The target is a retrotransposon gag domain-containing protein from the rotifer *Rotaria*, and the site in question poses a mixed chemical problem. Its floor is greasy, built from isoleucine, leucine, methionine and phenylalanine side chains on several helices. Around that floor sit polar and charged groups: a glutamine, a histidine, serines, and a cluster of lysines and arginines. A binder therefore has to bury oily side chains in the middle while giving the rim suitable polar or charged partners. The binder here is a 71-residue miniprotein made mainly of two helices.

Everything said below about structures and binding was computed, and nothing was measured, so whether any of these designs really binds is unknown.

Target sequence: MADSILLAKARKARFDDLPIFSGHPSEDVELFLRSIKNITKANDESENHEILEIVRGKLTQSAGLWFDNNEHNFKKWSDFEIAFRNRYFSTTMIHKKFNKLKQRTQLPDEPVTSYIDDVINLCREIDSNMSDSIIIQHLMSGINPDFKKEISRHESCMNVLNEFLKYAKIEQDFQSSVFQQNSIHQPEYRSTFISGTPIQINSQQKTFNKKHINTQFTSQQQFNNCKICGRTNHRTIDCFHKRTTGCFNCGQNHHVRNCTMPQNFQ

Starting binder sequence: DDDDDDDDDDDAERALLQALIAENQAQVQRLQARLDRLLASGDGDPEVILRIEIRIPMLQMLIERNEDALQ

The predicted pose of the binder on its target:
């Protein structure tokens, strides 16, 4: 009697320590399966219904719904294991690509075209139907700051991948041209002050005077309503949806003011 | 002193990041709702379900990186 109570407490503690699996691509299919198997061995739970009951308790969100819809097919552990791997096999492979993309930045001497080709390939391997605008956002988050500044000046670069490529290559050619000219006659293009006291540079660095204030403004917006999308967290000139982005209300390819879909109606 | 271009460039960059965050957050919510419906029906196309399950964390990565850039 006392041994049965002690065993039940040990089982509950081991169950509570198990990882959950929700179906997100960042989750490790093999780690989850291994953890379930290890617990069932430790608890001497060899019956398939016991193992499946443990699994039911640790599958959440889309994985939980998937299990509920398919559970009638699982007569033994191997049925679940095979189905689970088949359902989430692409998640495991995409997890590796996702981590590569997350860490991908343009290296200091890397040609911008090599960086762009690698990021596009990773994005398309993750989702072959990924939109140009999403691919471009991934490109911009890892591209060299010099390129980021010049590319963001051209609004078409944020929505059309061929335009992004075009202006990135133009900027790379310009940087190569400026370097050749600067080796001859440019008087320290960094404002000519290497060891001097560049007063105007300090003023440019201090353009972030409002930096200490922005934390209090994150929840409250003070801009006038954007004429394109109607939001107050930016000015109209700053709207991402200016002319080429999908409708902010319905996502279709028109300006939000031309939207026929009511925001709250069916 | 009357030059608004430097302020406009900083404001434009911050506004762009904020607009991208808001748009991507709204898209995540729409995708999550669609995913929940597909899974509850039991009849959802597995390729559509998988594509949605990939797109959500991809958008969440962009949201996180853009929020970090605003700090």
């Amino acid at each position: 009697m006392a041994d049965s109570i002690l065993l039940a407490k040990a089982r509950k503690a081991r169950f509570d320590d198990l990882p959950i699996f929700s179906g997100h691509p960042s989750e490790d299919v093999e780690l989850f399966l291994r953890s379930i198997k290890n617990i069932t061995k430790a608890n001497d739970e060899s019956e398939n219904h016991e193992i499946l009951e443990i699994v039911r308790g640790k599958l959440t969100q889309s994985a939980g719904l998937w299990f509920d819809n398919n559970e009638h097919n699982f007569k033994k552990w191997s049925d679940f294991e095979i189905a689970f791997r088949n359902r989430y096999f692409s998640t495991t492979m995409i997890h590796k690509k996702f981590n590569k993309l997350k860490q991908r930045t343009q290296l200091p001497d890397e040609p911008v075209t090599s960086y762009i080709d690698d990021v596009i390939n990773l994005c398309r391997e993750i989702d072959s139907n990924m939109s140009d605008s999403i691919i471009i956002q991934h490109l911009m988050s890892g591209i060299n700051p010099d390129f980021k500044k010049e590319i963001s000046r051209h609004e078409s670069c944020m929505n059309v991948l061929n335009e992004f490529l075009k202006y990135a290559k133009i900027e790379q050619d310009f940087q190569s041209s400026v370097f050749q000219q600067n080796s001859i006659h440019q008087p320290e293009y960094r404002s000519t002050f290497i060891s001097g006291t560049p007063i105007q540079i300090n003023s440019q660095q201090k353009t972030f005077n409002k930096k200490h204030i922005n934390t209090q403004f994150t929840s409250q917006q003070q801009f006038n309503n954007c004429k394109i999308c109607g939001r107050t967290n930016h000015r109209t000139i700053d709207c991402f949806h200016k002319r080429t982005t999908g409708c902010f209300n319905c996502g279709q390819n028109h300006h939000v003011r031309n939207c026929t879909m009511p925001q709250n109606f069916q | 002193d009357d030059d608004d271009d430097d302020d406009d460039d900083d404001d434009a960059e911050r506004a762009l990041l904020q607009a991208l965050i808001a748009e991507n957050q709204a898209q995540v919510q729409r995708l999550q709702a669609r995913l929940d419906r597909l899974l509850a029906s039991g009849d959802g196309d597995p390729e559509v379900i998988l594509r949605i399950e990939i797109r959500i964390p991809m958008l969440q990565m962009l949201i996180e990186r853009n929020e970090d850039a605003l700090q």

In the starting model, helix 2 of the binder supplied most of the contact. Its I54, P57, M58, M61 and L62 covered a greasy strip of the target that included I94, F98, I126 and I134. Binder E53 hydrogen-bonded to target S62, and binder R65 to target S141. Helix 1 contributed less: L20 rested against target Q137, and N24 hydrogen-bonded to it. The binder's first eleven residues were all aspartates. Each trial below changed the current lead, meaning the best design up to that point.

## Trial 1: A15Y + L39K + R51H

What is modeled in this case is A15Y + L39K + R51H, and it appears to impair binding to the target severely. The current lead remained the starting design.

On helix 1 of the binder, A15 had no lasting contact with the target, and L39 only grazed target S62. On helix 2, R51 came just within reach of target D127 and N129. With all three edits in place, the model no longer gave a trustworthy placement of the binder, so there are no new contacts to interpret. The old contacts were too slight to explain so large a predicted loss, and the trial cannot say which edit mattered most.

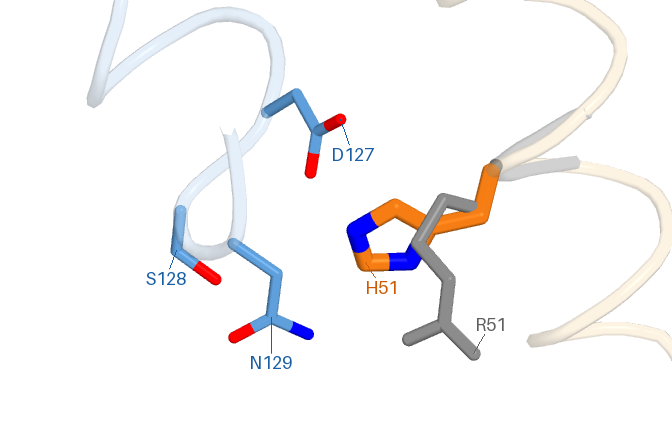
Close-up of R51H, with the old side chain in gray, the new one in orange, and target residues D127, S128 and N129 in blue. Dashes in these pictures mark polar contacts in a single prediction; the text goes by what most predictions agree on, which may be fewer bonds.

## Trial 2: I49D + I54M + L62K

Swap in I49D + I54M + L62K and the binder ends up, by prediction, a much weaker binder. None of the three edits was kept.

All three positions are on helix 2. I49 had no steady contact with the target, but I54 lay against target P25, I94 and I126, and L62 covered target I134, Q137 and H138. The variant's position on the target could not be predicted reliably. A likely reason is that two greasy side chains were replaced by charged ones, and a charge is costly to bury against oily neighbors such as I134. I54M kept its position greasy, but its own effect is hidden within the group.

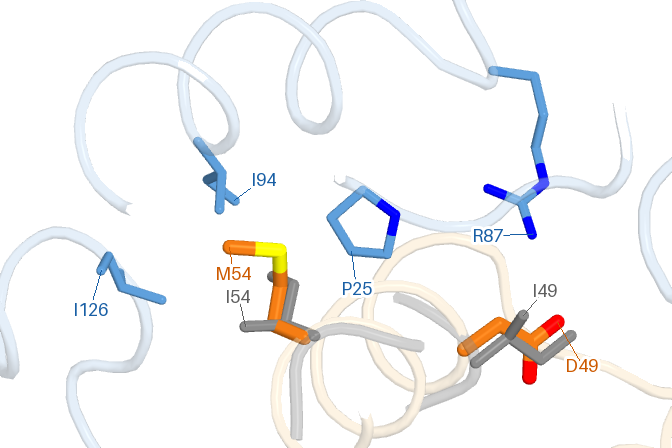
Close-up of I54M and I49D, with target residues P25, R87, I94 and I126.

## Trial 3: M58F

Carrying M58F, the binder is predicted to be, in relation to the current lead, greatly impaired in binding. The lead kept its methionine.

M58 is on helix 2, over the middle of the greasy strip, where it touched target F98, L101, I126, M130 and H138. With phenylalanine there, the prediction lost its hold on how the two proteins fit together. Since this was the only edit, the predicted loss belongs to it. Phenylalanine is greasy too, so polarity is not the issue; more probably, a stiff, broad ring is harder to accommodate here than methionine's slim, flexible chain.

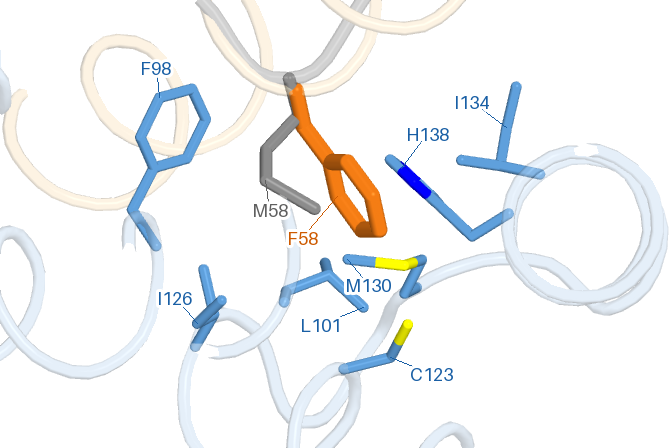
Close-up of M58F, with the surrounding target residues F98, L101, I126, M130 and H138 among those drawn.

## Trial 4: D9S + E13Y + R55Q

For the D9S + E13Y + R55Q variant, predicted affinity for the target relative to the current lead rises. All three edits were carried forward, making this the new lead.

Before the change, neither D9 nor E13 on helix 1 had a steady partner, and R55 on helix 2 just reached target D127. Afterward Y13 lay against target K148, S9 came near target K149 and R153, and Q55 still only brushed D127. The whole binder also shifted: L16 now met target M158, and the side chain of R65 hydrogen-bonded to the backbone of target K102. Y13 made the clearest new contact, perhaps because a large, greasier side chain can lie along the carbon chain of a lysine. Even so, the edits came together, and none can be given the credit alone.

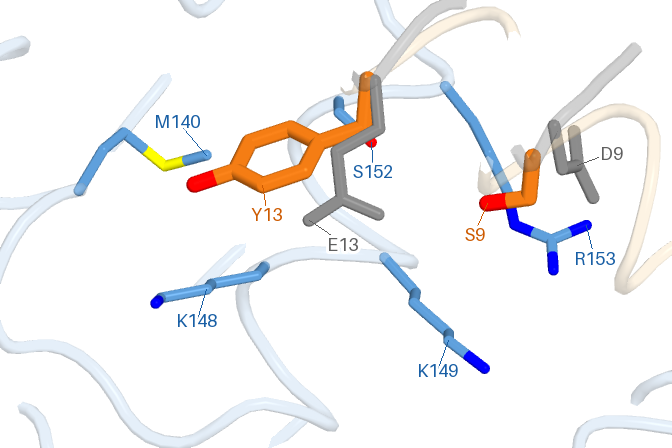
Close-up of D9S and E13Y, with target residues M140, K148, K149, S152 and R153.

## Trial 5: D1W + M61H + L62S

What is modeled in this case is D1W + M61H + L62S, and it appears to impair binding to the target by a wide margin. The lead from trial 4 stood.

D1, in the loose start of the chain, touched nothing steadily. The other two positions are on helix 2 and were both in use: M61 rested against target L101 and K102, while L62 covered target I134, Q137 and H138. The variant had no dependable predicted pose. The probable trouble is polarity, since histidine and serine both replaced greasy side chains at the interface, but the trial does not separate their effects.

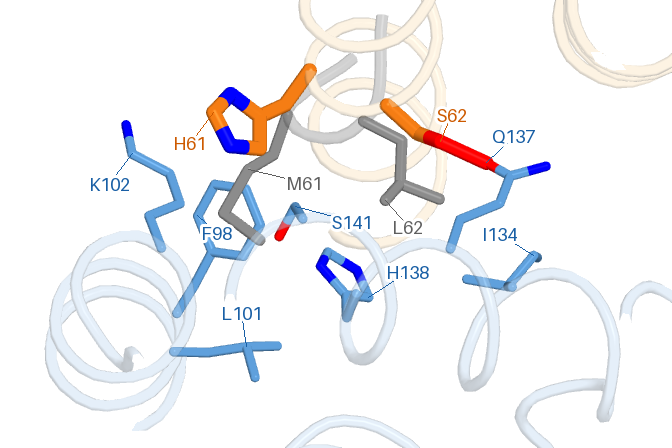
Close-up of M61H and L62S, with target residues including K102, I134, Q137 and H138.

## Trial 6: L16Q

Swap in L16Q and the binder ends up, by prediction, a weaker binder. The loss was plain but not drastic, and L16 stayed in the lead.

L16 is on helix 1, where it lay against target M158. Glutamine still reached that methionine, so the contact survived in name. Elsewhere, the hydrogen bond from the side chain of binder R65 to the backbone of target K102 disappeared. With only one edit, the predicted loss can be assigned to L16Q. It may reflect a poorer match, because leucine's oily surface suits methionine better than glutamine's polar end does.

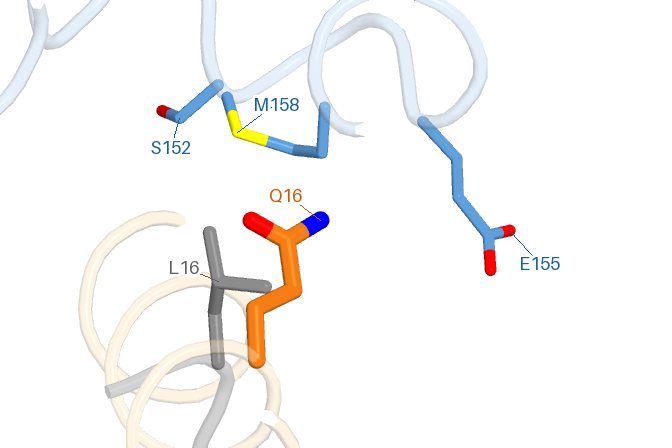
Close-up of L16Q, with target residues S152, E155 and M158.

## Trial 7: L59Y + E64G

Carrying L59Y + E64G, the binder is predicted to be, in relation to the current lead, heavily impaired in binding. Neither edit was retained.

Both positions are on helix 2. L59 had only grazed target I134, and Y59 made fuller contact with it. E64 had formed a salt bridge with target K102, which glycine, having no side chain, could not make. The binder shifted, gaining a contact from L50 to target T91 and hydrogen bonds from Q55 to D127 and from R65 to S141. In exchange, M58 lost target L101 and I126, and M61 lost L101. The missing charge pair may have contributed, but the paired edits leave that open.

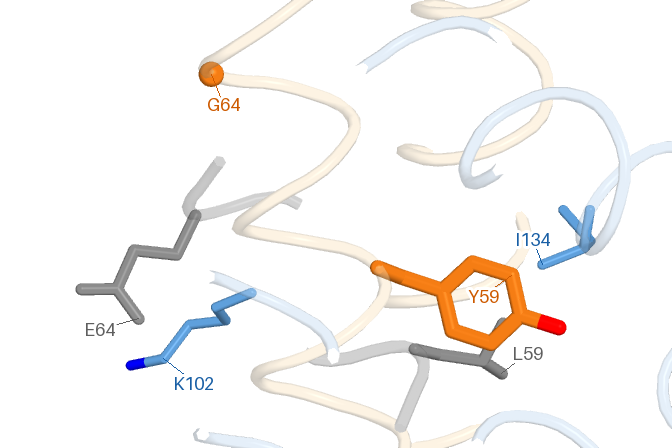
Close-up of L59Y and E64G, with target residues K102 and I134.

## Trial 8: D2Y + D6K

For the D2Y + D6K variant, predicted affinity for the target relative to the current lead stays about level. The lead was left as it was.

D2 is in the loose leading segment of the binder and had no steady partner, either as aspartate or as tyrosine. D6, at the start of helix 1, had come close to target K149, and K6 made no lasting contact at all. Lysine beside lysine is not an attractive pairing, yet so little contact existed here that there was probably little to lose.

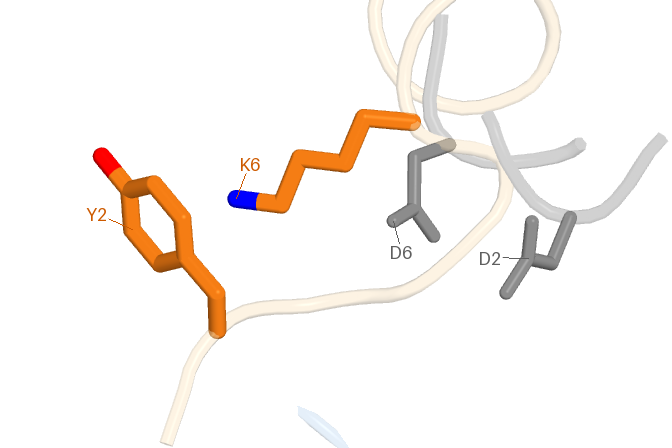
Close-up of D6K and D2Y, where no target residue lies close enough to be drawn.

## Trial 9: M61F

What is modeled in this case is M61F, and it appears to enhance binding to the target. The edit was carried forward into a new lead.

M61, on helix 2, had been resting against target L101 and K102. F61 instead met target F98, K102 and H138. The binder's pose moved as well: D6 formed a salt bridge with target R153, and Y13 reached target M140 and S152, while M58 gave up its contact with L101. This was a single edit, so the predicted gain is its own, including whatever followed from the shift. A flat, greasy ring probably suits this spot because it can sit against the aromatic side chains of F98 and H138.

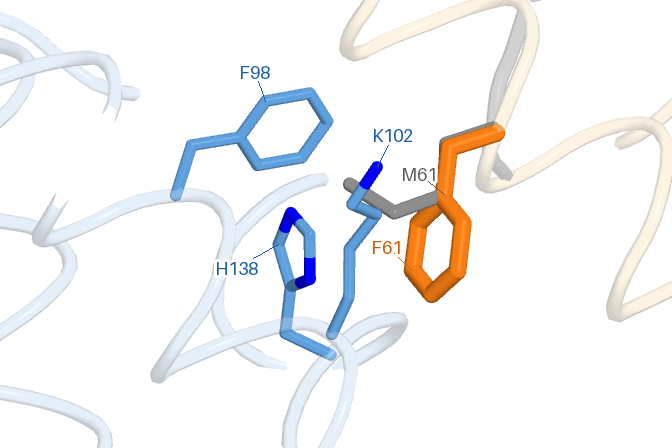
Close-up of M61F, with target residues F98, K102 and H138.

## Trial 10: E53D

Swap in E53D and the binder ends up, by prediction, binding about as well as the current lead. E53 was kept.

In this lead, E53 on helix 2 had no steady contact with the target. The shorter aspartate settled against target H24, in a loop, and the pose shifted a little around it. Both side chains are acidic, so the edit altered length and not charge. That may be why the new contact made no predicted difference.

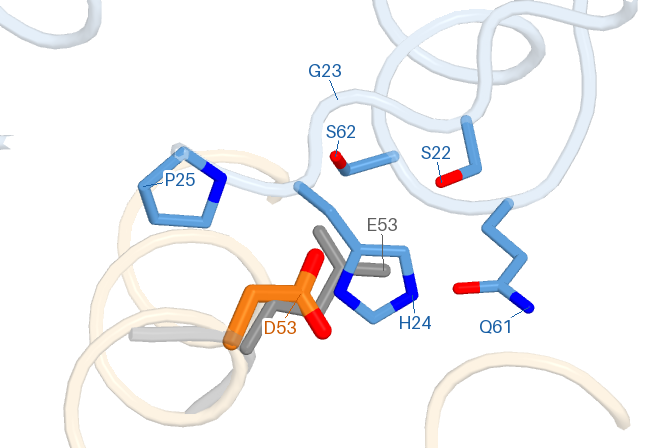
Close-up of E53D, with target residues including H24, P25 and S62.

## Trial 11: E47N

Carrying E47N, the binder is predicted to be, in relation to the current lead, essentially unchanged in binding. The lead held on to E47.

E47, near the start of helix 2, had formed a salt bridge with target R87. Asparagine carries no charge and made no steady contact in its place, and the pose shifted. Losing a salt bridge might be expected to cost something, but here the prediction barely responded. This particular charge pair seems to add little to the modeled binding.

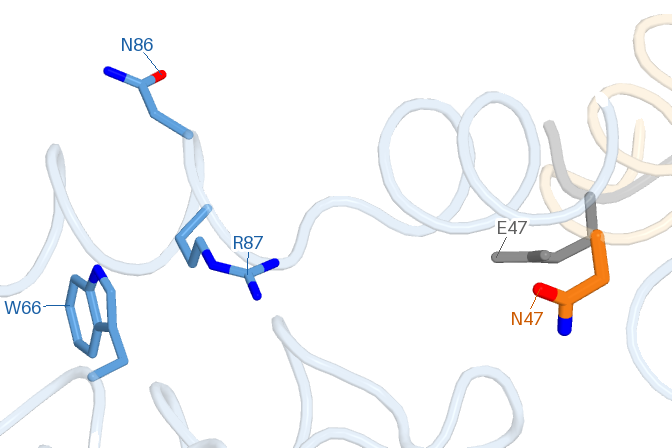
Close-up of E47N, with target residues W66, N86 and R87.

## Trial 12: M58W

For the M58W variant, predicted affinity for the target relative to the current lead falls sharply. Methionine stayed at position 58.

In this lead, M58 on helix 2 rested against target F98, I126 and M130. Tryptophan there left the model without a convincing arrangement of the complex. As in trial 3, a single edit put a large, rigid aromatic side chain at this position, and the likely problem is again bulk. The contrast with position 61 is instructive: two neighboring sites on one helix can respond very differently to an aromatic ring.

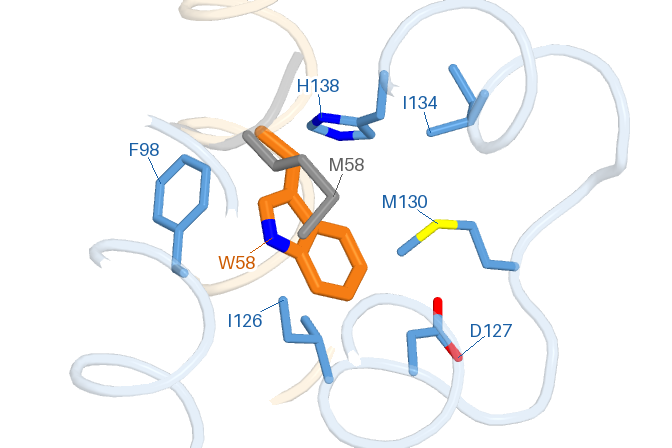
Close-up of M58W, with target residues including F98, I126, M130 and H138.

## Trial 13: I54V + M58L + N66L

What is modeled in this case is I54V + M58L + N66L, and it appears to impair binding to the target strongly. The lead did not change.

All three positions are on helix 2. I54 had touched target I94, and the smaller valine lost that contact. L58 kept target F98 and I126 but not M130. N66 had hydrogen-bonded to target Q137, whereas L66 merely skimmed Q137 and S141. Around them, R65 gained a hydrogen bond to target H138 but lost the one to the backbone of K102, and the salt bridge from D6 to R153 broke. Valine's shorter reach may explain the lost contact with I94, but the share of each edit in the overall loss is unknown.

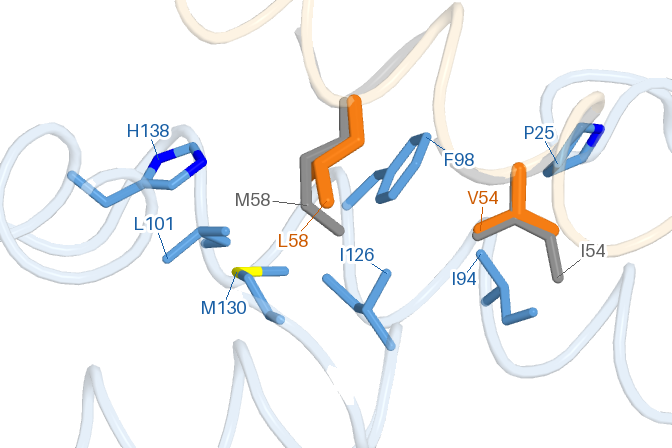
Close-up of M58L and I54V, with target residues including P25, I94, F98, I126 and M130.

## Trial 14: Y13L + L50V

Swap in Y13L + L50V and the binder ends up, by prediction, binding much like the current lead. Y13 and L50 both remained.

On helix 1, Y13 had been in contact with target M140 and S152; L13 lay against target K148 instead. On helix 2, L50 had brushed target R87 and T91, and V50 brushed only R87. The pose shifted, and contacts were traded: D10 formed a salt bridge with target K149 and L16 met S152, while D6 lost its salt bridge with R153 and N66 its hydrogen bond to Q137. Leucine is greasy as well, which may be enough at position 13, so an aromatic ring there does not look essential.

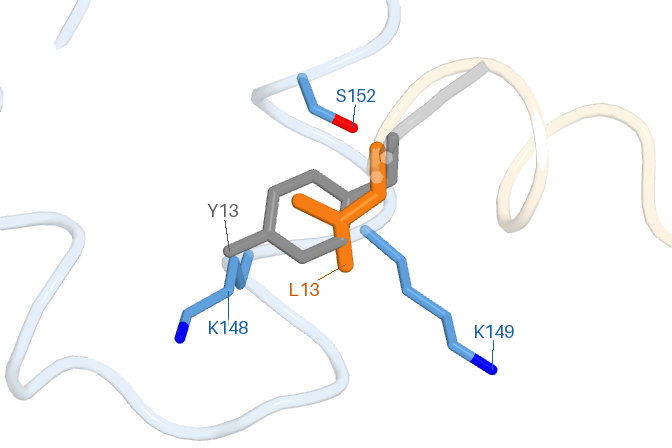
Close-up of Y13L, with target residues K148, K149 and S152.

## Trial 15: Q55N + L62S

Carrying Q55N + L62S, the binder is predicted to be, in relation to the current lead, profoundly impaired in binding. Both edits were dropped.

Q55 on helix 2 had only skirted target D127, whereas L62 was firmly placed against target I134, Q137 and H138. The variant could not be placed on the target with any assurance. Serine is small and polar, so it probably could not replace leucine's greasy cover over I134. L62S was also part of the failed group in trial 5, which fits this reading, although it has never been tested alone.

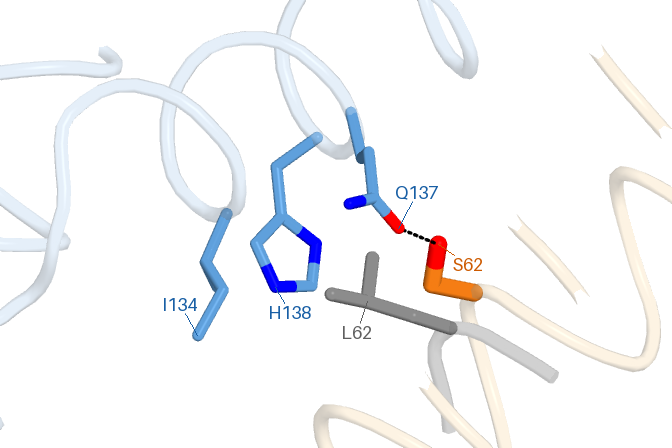
Close-up of L62S, with target residues I134, Q137 and H138.

## Trial 16: L20W + M58V

For the L20W + M58V variant, predicted affinity for the target relative to the current lead rises. Both edits were carried forward together.

On helix 1, L20 had touched only target Q137. W20 spread over target I136, Q137, M140 and M158. On helix 2, V58 kept target F98 but gave up I126 and M130, and the pose shifted. The added contact is all at position 20, where tryptophan's large surface probably helps to cover the methionines. The effect of M58V alone cannot be read from this pair, though the smaller side chain was at least tolerated in this setting.

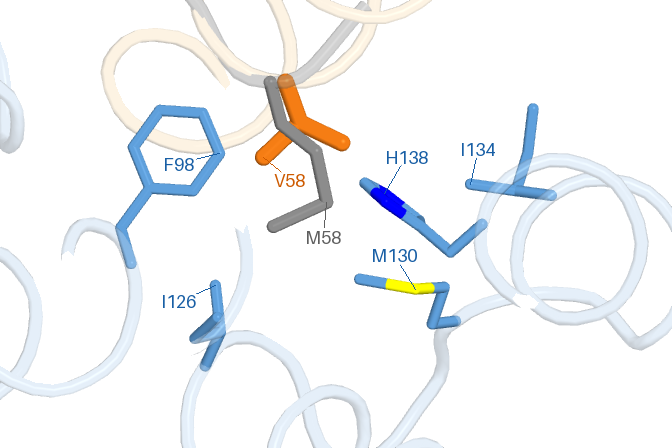
Close-up of M58V, with target residues including F98, I126 and M130.

## Trial 17: Q60E

What is modeled in this case is Q60E, and it appears to leave binding to the target more or less unaffected. Q60 stayed.

Q60 is on helix 2 but had no steady contact with the target, and neither did E60, although the pose shifted. The edit added a negative charge with no target partner to meet it, which probably explains why so little changed.

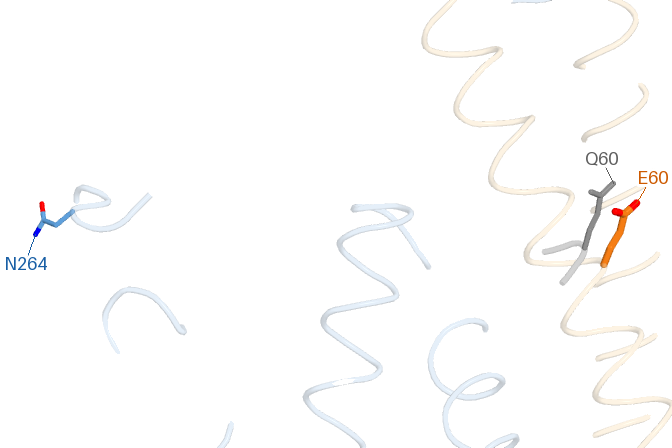
Close-up of Q60E, with target residue N264.

## The final design

The best design overall was the lead from trial 16. It combines D9S, E13Y, R55Q, M61F, L20W and M58V, and its predicted binding is far stronger than that of the starting design.

Final binder sequence: DDDDDDDDSDDAYRALLQAWIAENQAQVQRLQARLDRLLASGDGDPEVILRIEIQIPVLQFLIERNEDALQ

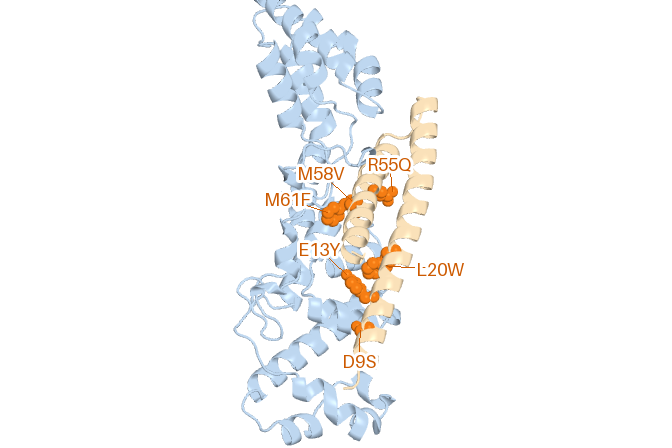
The whole final complex, with the target in pale blue, the binder in pale orange, and the side chains that differ from the start shown as orange spheres.

## What this target wants from a binder

The predictions favor a greasy face on helix 2, with a different shape at each position. Position 62 should stay leucine, over target I134, Q137 and H138; every group of edits that made it polar or charged was predicted to fare badly. Position 61 favors phenylalanine, against F98, K102 and H138. Position 58 needs something slimmer: phenylalanine and tryptophan each failed there alone, while valine was accepted alongside L20W. Isoleucine at 54, near P25 and I94, is the safer choice, though its replacements were tested only in losing groups.

Helix 1 adds a second greasy patch. Leucine at 16 suits M158 better than glutamine does. Tryptophan at 20 covers I136, Q137, M140 and M158, and looks promising, with the caution that it arrived with M58V. Position 13 favors a sizable greasy side chain near K148, and either tyrosine or leucine will serve.

Polar groups belong at the rim. In the final model, N24 and N66 hydrogen-bond to Q137, E53 to S62, and R65 to S141 and the backbone of K102. These are sensible to keep, but not every such contact is vital, since losing the salt bridge from E47 to R87 made little predicted difference.

What to avoid, then, is polarity or charge at the buried positions of helix 2 and bulky rings at 58. Edits at positions that barely meet the target, such as 2, 6 and 60, are predicted to offer little in return.